Designing a minibinder against a Bacteroides DUF4852 protein

The target is a DUF4852 domain-containing protein from Bacteroides.

Target sequence: MKQRLYILTIFLFSAIVLVHAQESCNSYDGQTFKTGDVLRLGQHYISSNDYTCIKEGFTNEYGRKQYQDLKDDGLAFSTVTVKGIIPENADIFYSKEPLLLVQSEKVSDKELYIHINRAIERGEIISSMLEKPLIENSVELTPELMFACCVRVNKLPVDDNVILNYIAALDKTMGQECQSDKFKFEKIKAEYKSKLEKSMEKFDFSKTYYIQVNNSRDDYDFTKKGYPLSYNPLENGTVKNFIPSNGFNFLVGNSSFARFLPLDADKAEKYELRNKGAEKRSYTSPNVHTIIYLTLMDKRMEIPKDKYSMVNVEKVYRHTIIGADVKGLEVYDHPSFKYNLIGSNLTK

Starting minibinder sequence: SLLVDFFVRLKSKLSKFKDKVKGNPKNLKKFFKFVPKLFKFVFKRIKEVAKEIKDSDDPEKEWANAFVELEFEVDDLKDDEYLEMQRNQ

A model of the two together, with the target as the first chain:
């Protein structure tokens, strides 16, 4: 009876203390968290073997509570439930921002504490705001897919030269070896011909494809209300060799769409402040990481004669042009092309 | 002390980073070039913090907050270096 009353009293006191603490916690991505909410863990920060923004509590040999980085022992993509909010400047944490107290079923014996904004920035907590692609079910436009599309659209014969270039698109080293060693080429030719023909047959022009482009932004344009972007491999709708070793060229009517990110001034200011660090501890970087969404045209295209000097048309044989339309743009502040979305735009 | 605890954690973080990259001799060389740059940054940042809180009403709290933020900045510099190593493979 005395032990049951003591346990109940401790539980009631703990519950009362938690109820009087902060009710909710906002994160920089626009989420609000409260007790009972569920979060999903991502992978640990790239350079670490432990989570850097998720701490586990423990009692040391002297009976004092301490914390350390949570070991990533198969925890990625598991869920945790918010149990409370640790106020800013709490003694053992000393964070200027509140932390989330959470519980995991996978490590249910551990007290877990999350620096939520840092965890979202680093991908240690998955955000539905940051992980959601602009165009769902899009497919990366690989050299293999681009090659198959080009051969199909231009109705190129699948001869030895085309097969050699296809091998090179899949594996540059093997392509070079097959060009210098005819016996090696003959051994694998039938296999790669079959792969190419299947890829051509099943190529889906109704799908949206994407490419990833390391880029640079100019200063914010207050008149146009957005960021000009310095690099566009689809520049000016001219023929552009997107895969240099294969001689493929885009012809894109709306290529200028990928040169500008519309973004409200308030959102731009928030991004730049975060990029510099709130305490002015980092440089403002013009480096951005863009995803360009495309659809490909099931139609042979001709290079306009006034563009011939910009492309080695005779070497490319005019039959390697791929028509495309830009469908969307995403711009990230992180080289993963996944974290710290600055903004996005869709053409329709 | 807060300073000693910070450097113990920093040393641990660097040891783990070294272990992650030591299998590639070129990256290990880059790691050893990175370490002095990191300590130069840390000492510069500590010096700046000392100036910022010189006349503070609660310097102990300001130092505690600063070391938490400095630890996150160290993580960022480490990650930037690791990503650069990966791009150059």
């Amino acid at each position: 009876m005395k032990q049951r009353l003591y346990i109940l009293t401790i539980f009631l006191f703990s519950a009362i203390v938690l109820v009087h603490a902060q009710e909710s916690c906002n994160s920089y991505d626009g989420q609000t968290f409260k007790t009972g909410d569920v979060l999903r863990l991502g992978q640990h920060y790239i350079s670490s073997n432990d989570y850097t923004c998720i701490k586990e509590g423990f009692t040391n040999e002297y009976g004092r509570k301490q914390y350390q980085d949570l070991k990533d022992d198969g925890l990625a993509f598991s869920t945790v439930t918010v149990k409370g909010i640790i106020p800013e400047n709490a003694d053992i944490f000393y964070s200027k921002e509140p932390l989330l107290l959470v519980q995991s079923e996978k490590v249910s014996d551990k007290e877990l504490y999350i620096h939520i904004n840092r965890a979202i920035e680093r991908g240690e907590i998955i955000s539905s705001m940051l992980e959601k692609p602009l165009i769902e079910n899009s497919v990366e436009l690989t050299p293999e897919l681009m090659f198959a599309c080009c051969v199909r659209v231009n109705k190129l014969p699948v001869d030895d030269n085309v097969i050699l270039n296809y091998i090179a698109a899949l594996d540059k080293t093997m392509g070079q070896e097959c060009q210098s060693d005819k016996f090696k080429f003959e051994k694998i030719k039938a296999e790669y011909k079959s792969k190419l023909e299947k890829s051509m047959e099943k190529f889906d022009f109704s799908k949206t494809y994407y490419i990833q482009v390391n880029n640079s932004r100019d200063d914010y344009d207050f008149t146009k209300k957005g960021y000009p972007l310095s690099y566009n491999p689809l520049e000016n709708g001219t023929v552009k060799n997107f895969i240099p070793s294969n001689g493929f060229n885009f012809l894109v009517g709306n290529s200028s769409f990928a040169r500008f990110l519309p973004l409200d001034a308030d959102k731009a200011e928030k991004y730049e402040l975060r990029n510099k660090g709130a305490e002015k501890r980092s440089y403002t970087s013009p480096n951005v990481h863009t995803i360009i969404y495309l659809t490909l045209m099931d139609k042979r295209m001709e290079i306009p004669k006034d563009k011939y000097s910009m492309v080695n048309v005779e070497k490319v044989y005019r039959h390697t042009i791929i028509g495309a339309d830009v469908k969307g743009l995403e711009v990230y502040d992180h080289p993963s092309f996944k974290y710290n979305l600055i903004g996005s735009n869709l053409t329709k | 002390s807060l300073l000693v605890d910070f450097f113990v954690r920093l040393k641990s973080k660097l040891s783990k980073f070294k272990d992650k990259v030591k299998g590639n001799p070129k990256n290990l060389k880059k790691f050893f070039k990175f370490v002095p740059k990191l300590f130069k940054f840390v000492f510069k940042r500590i010096k700046e913090v000392a100036k910022e809180i010189k006349d503070s009403d609660d310097p102990e709290k300001e130092w505690a907050n600063a070391f938490v933020e400095l630890e996150f900045e160290v993580d960022d510099l480490k990650d930037d270096e690791y990503l650069e190593m990966q791009r150059n493979q």

Every structure and binding outcome described here is a computer prediction, and none has been measured.

The first mutant changes K to Y at position 16, in the binder's first helix, and it ranks lower than the starting design. K16 forms a salt bridge with D50 in a target loop. With tyrosine there, the binder can no longer be placed on the target with confidence. Losing the positive charge is a plausible cause, and the starting sequence remains the working design.

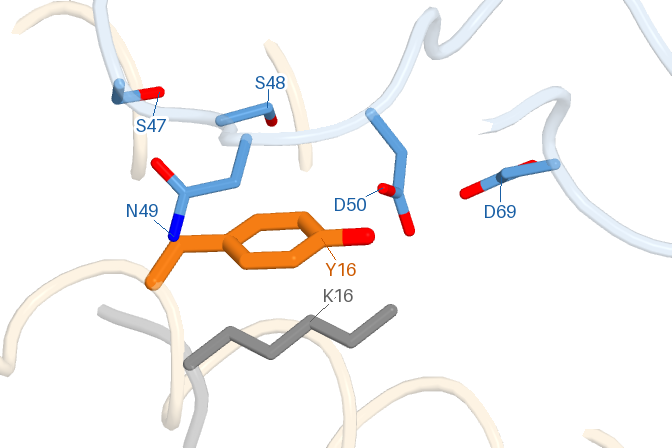
K to Y at position 16, overlaid on the earlier pose, with the old side chain in gray, the new one in orange and target residues, including D50 and D69, in blue. Only one of the repeated predictions is pictured each time, with dashes for its possible hydrogen bonds; the text goes by what most predictions agree on, which may be fewer bonds.

Next come three substitutions in the binder's third helix: E to Q at position 73, D to E at 75 and D to P at 79. Predicted affinity is lower. Originally, E73 rests against target R281, D75 pairs with target R122, and D79 hydrogen bonds to the backbone of target S47. The mutant has no reliable pose to compare. Proline tends to disrupt helices, but its effect cannot be separated from the others.

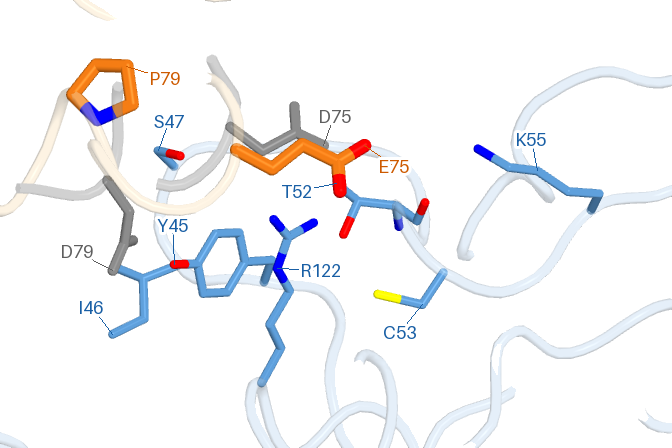
D to E at position 75 and D to P at 79, overlaid on the earlier pose near target Y45, S47 and R122.

Combining R to E at position 45, F to D at 72 and D to S at 75 sends computed binding sharply down. Binder R45, in the second helix, has no consistent target contact, whereas F72 lies against target H115 and R118, and D75 pairs with target R122. Removing both an aromatic surface and a salt bridge could explain why no convincing complex emerges, though no single substitution can be blamed.

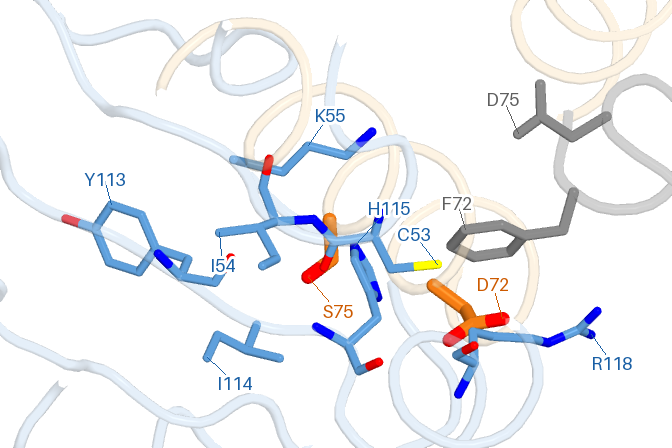
F to D at position 72 and D to S at 75, overlaid on the earlier pose near target C53, H115 and R118.

On its own, D to K at position 75 scores far below the working design. The aspartate nestles against target Y45, T52 and R122, and its charge complements the arginine. With lysine, the binder's placement becomes uncertain. The likely reason is that an attraction to target R122 has turned into a repulsion.

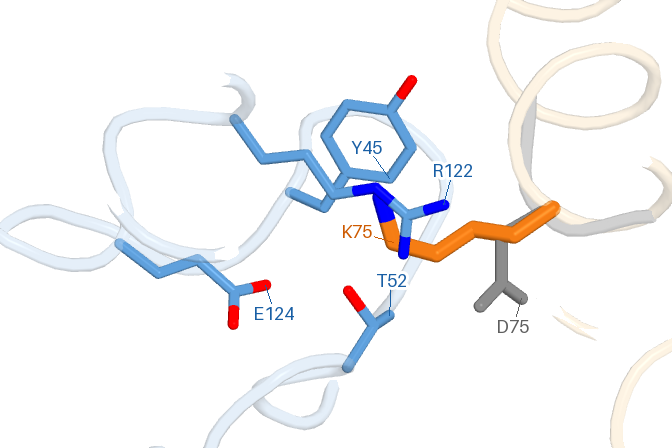
D to K at position 75, overlaid on the earlier pose beside target Y45, T52, R122 and E124.

One helical turn along, D to R at position 79 gives much higher predicted affinity. The aspartate touches target Y45 and S47. Arginine hydrogen bonds to target Y45 and S285 and lies along Y45 and I46, while its backbone bonds to S47. Elsewhere, binder R9 engages target Y67, and binder L83 meets target H289. The longer side chain seems to suit this loop, offering both packing surface and a polar tip. This mutant becomes the working design.

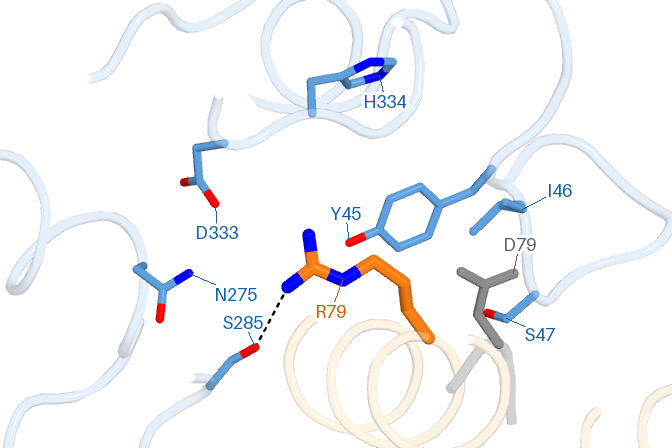
D to R at position 79, with target Y45, I46, S47 and S285.

The predicted effect of D to E at position 5, K to F at 16 and E to D at 48 is negative. D5 has a salt bridge to target R64 and a hydrogen bond to target Q66, and E5 keeps neither. F16 sits against target I46, S48 and D50 but cannot replace lysine's charge pairing. Binder position 48 has no lasting contact either way. The binder shifts, and its R9 leaves target Y67. The lost salt bridges may together outweigh the new packing.

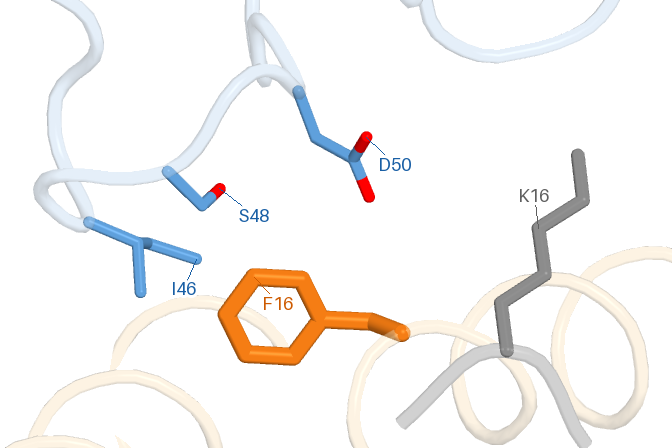
K to F at position 16 near target I46, S48 and D50, with the old binder overlaid on the new pose.

With Y to E at position 82, late in the third helix, computed binding goes down. Tyrosine leans on target I46 and S47. Glutamate keeps those neighbors and adds hydrogen bonds to S47, but the binder moves, and its D5 and R9 lose their bonds to target Q66 and Y67. A local gain apparently comes at a cost elsewhere in the interface.

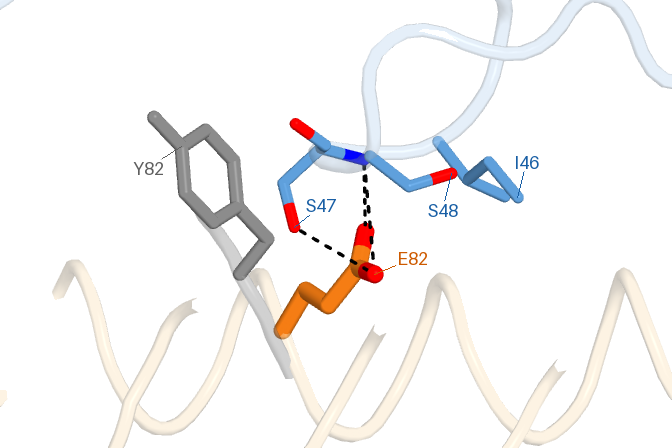
Y to E at position 82, with target I46, S47 and S48.

A mutant carrying K to H at position 20, A to G at 64 and D to A at 80 ranks higher. In the first helix, H20 reaches target S48 as well as the S47 that lysine touches. In the third, G64 only grazes target Y94, where alanine sat against it, and A80 gives up hydrogen bonds to target S285 and N287. Meanwhile, binder L2 and E60 settle against target Y94, although D75 and R79 lose some contact with the target's Y45 loop. The rearrangement around Y94 may help, but no substitution is isolated here. All three enter the working design.

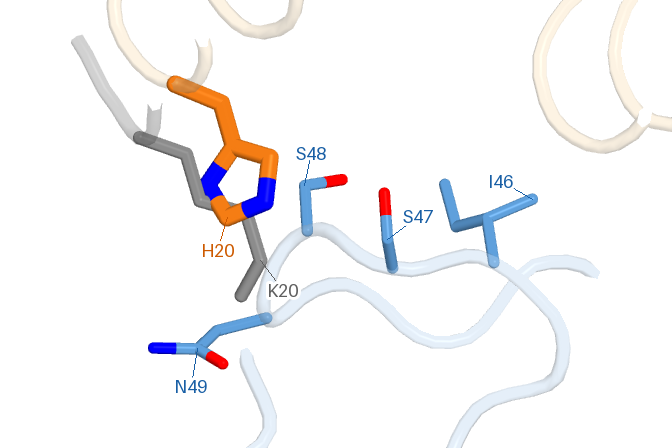
K to H at position 20, with target I46, S47, S48 and N49.

Predicted affinity is higher with K to R at position 16. Arginine preserves the salt bridge to target D50, packs against that residue and adds a hydrogen bond to the backbone of target D69. Unlike the aromatic residues tried here, it retains the positive charge, and its branched tip probably helps it link both sites. R16 is carried forward.

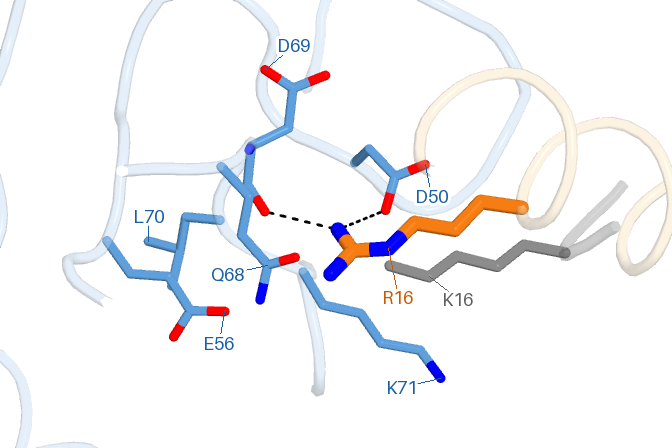
K to R at position 16, with target D50, D69 and K71.

Changing E to P at position 60, early in the third helix, has a strongly negative predicted effect. Glutamate both hydrogen bonds to target Y94 and rests against it, while proline hardly reaches it. The pose changes, and binder R16 loses its bond to the backbone of target D69. Both the lost contact and proline's rigid backbone could contribute.

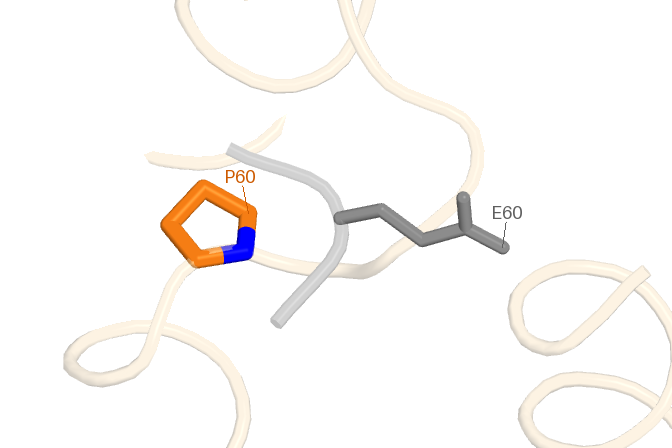
E to P at position 60, with the old binder overlaid on the new pose.

Near the start of the first helix, L to F at position 2 scores below the working design. Both side chains lie against target Y94, and binder K61 also picks up contact with that tyrosine in the mutant. These contacts do not explain the drop.

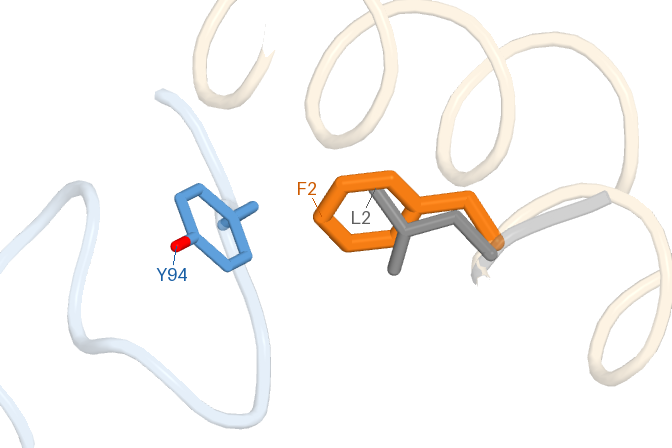
L to F at position 2 beside target Y94, with the old binder overlaid on the new pose.

Three first-helix substitutions, D to H at position 5, K to G at 13 and H to A at 20, together lower predicted affinity. H5 only brushes target Q66 and Y67, in place of a salt bridge to target R64. G13 loses the salt bridge to target D69, and A20 lets go of target S47 and S48. The binder repositions and its R16 finds target N49, which seemingly cannot make up for the losses along the helix.

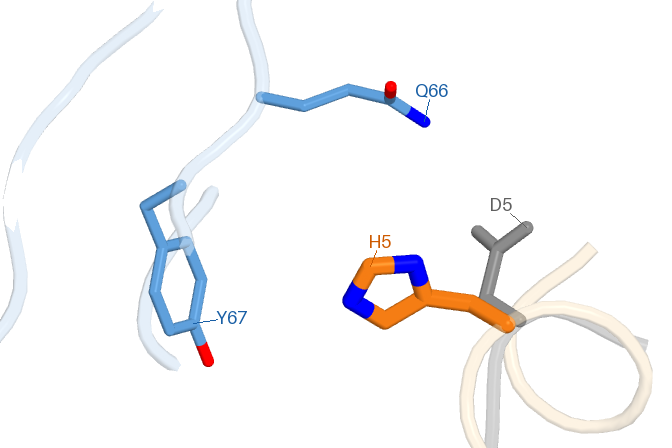
D to H at position 5 near target Q66 and Y67, with the old binder overlaid on the new pose.

Taken alone, K to H at position 13 leaves computed binding about the same. Lysine pairs with target D69 but also sits near the positive target K55. Histidine makes only faint contact with D69, so it may shed an attraction and a repulsion that roughly cancel. The working design keeps K13.

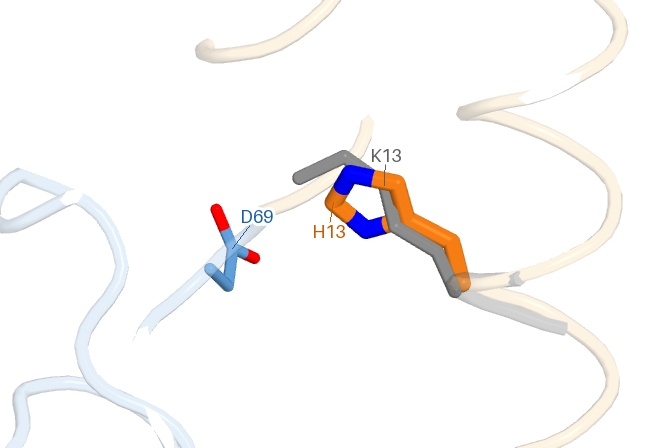
K to H at position 13 beside target D69, with the old binder overlaid on the new pose.

For L to M at position 2, the predicted effect is essentially neutral. Methionine rests on target Y94 as leucine does. Given the phenylalanine result, this spot may accommodate an aliphatic chain more easily than a rigid ring. Leucine stays.

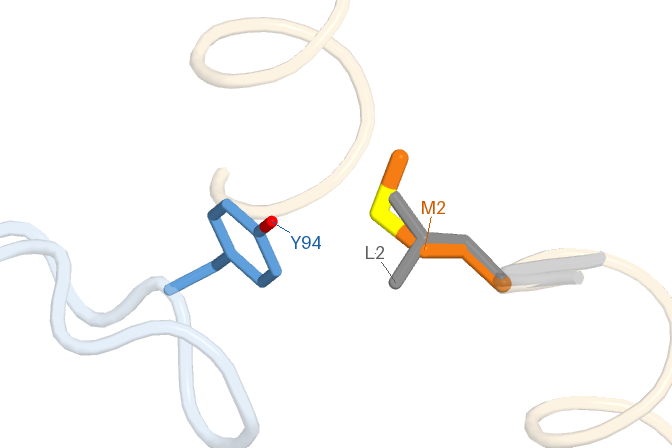
L to M at position 2 beside target Y94, with the old binder overlaid on the new pose.

In the middle of the third helix, F to L at position 72 ranks lower. Phenylalanine fits among target C53, H115, R118 and R122. Leucine still touches the arginines and keeps the backbone hydrogen bond to R122, but it misses C53 and H115. A smaller hydrophobic side chain appears to leave this patch underfilled.

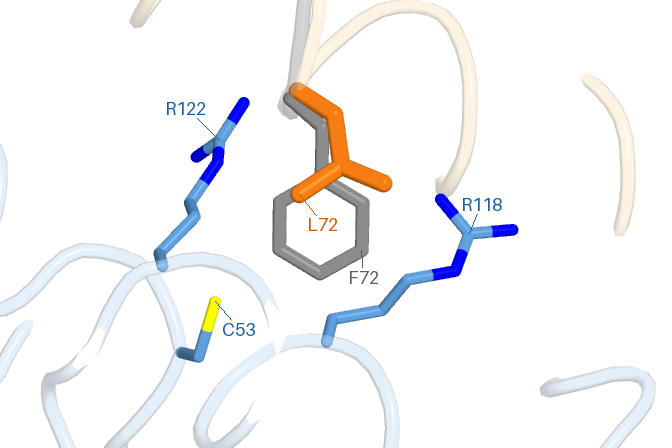
F to L at position 72 near target C53, R118 and R122, with the old binder overlaid on the new pose.

When R to K at position 16, F to W at 72 and L to E at 83 are combined, computed binding goes down. K16 still pairs with target D50 but loses the bond to the backbone of target D69. W72 retains target H115, R118 and R122 but not C53, and the pose shifts. Binder position 83 makes no stable contact in either form. Undoing the earlier gain at 16 probably contributes, so tryptophan's own effect is unclear.

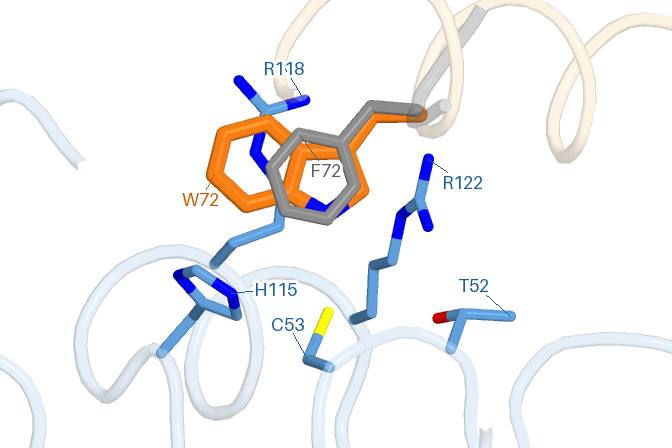
F to W at position 72, with target C53, H115, R118 and R122.

The substitution E to W at position 71, in the third helix, gives much lower predicted affinity. Glutamate forms a salt bridge with target K55, despite lying near the negative target D69. Tryptophan hydrogen bonds to D69 but forfeits that bridge. The binder also moves, separating its D5 from target R64 and its R9 from target Y67. Added bulk and lost charge are both plausible causes.

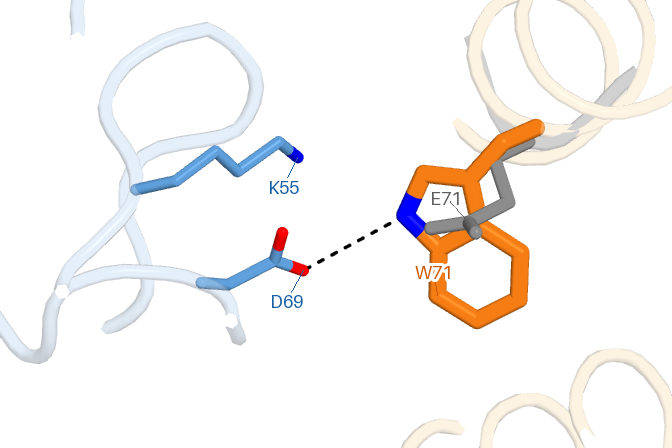
E to W at position 71 near target K55 and D69, with the old binder overlaid on the new pose.

The best design overall carries K to R at position 16, K to H at 20, A to G at 64, D to R at 79 and D to A at 80. It ranks far higher than the start, and its interface is predicted with confidence.

Final sequence: SLLVDFFVRLKSKLSRFKDHVKGNPKNLKKFFKFVPKLFKFVFKRIKEVAKEIKDSDDPEKEWGNAFVELEFEVDDLKRAEYLEMQRNQ

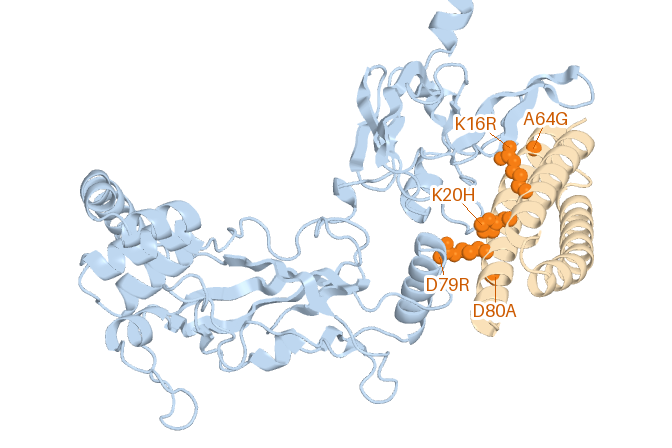
The final complex, with the target in pale blue, the binder in pale orange and side chains that differ from the start as orange spheres.

The predictions favor a binder that meets this target with its first and third helices. On the third, they favor arginine at 79 along the target's Y45 loop, phenylalanine at 72 against target C53, H115, R118 and R122, and tyrosine at 82 beside target S47. Acidic side chains meet the target's positive charges, with aspartate at 75 facing R122 and glutamate at 71 facing K55. Binder E69 and D76 also form salt bridges, though neither is varied.

On the first helix, the predictions favor arginine at 16, spanning target D50 and the backbone of D69. Aspartate at 5 and histidine at 20, like glycine at 64 and alanine at 80 on the third, are supported only by combined substitutions. Position 13 accepts lysine or histidine. Both helices converge on target Y94, where glutamate at 60 and leucine or methionine at 2 fare best among the residues tried.

The substitutions to avoid, by these predictions, are lysine at 75, proline at 60, aromatic rings at 2, 16 or 71, leucine at 72 and glutamate at 82. Several lower-ranking mutants gain a hydrogen bond while the binder shifts and loses others, so a new contact is best judged alongside what happens to the rest of the interface.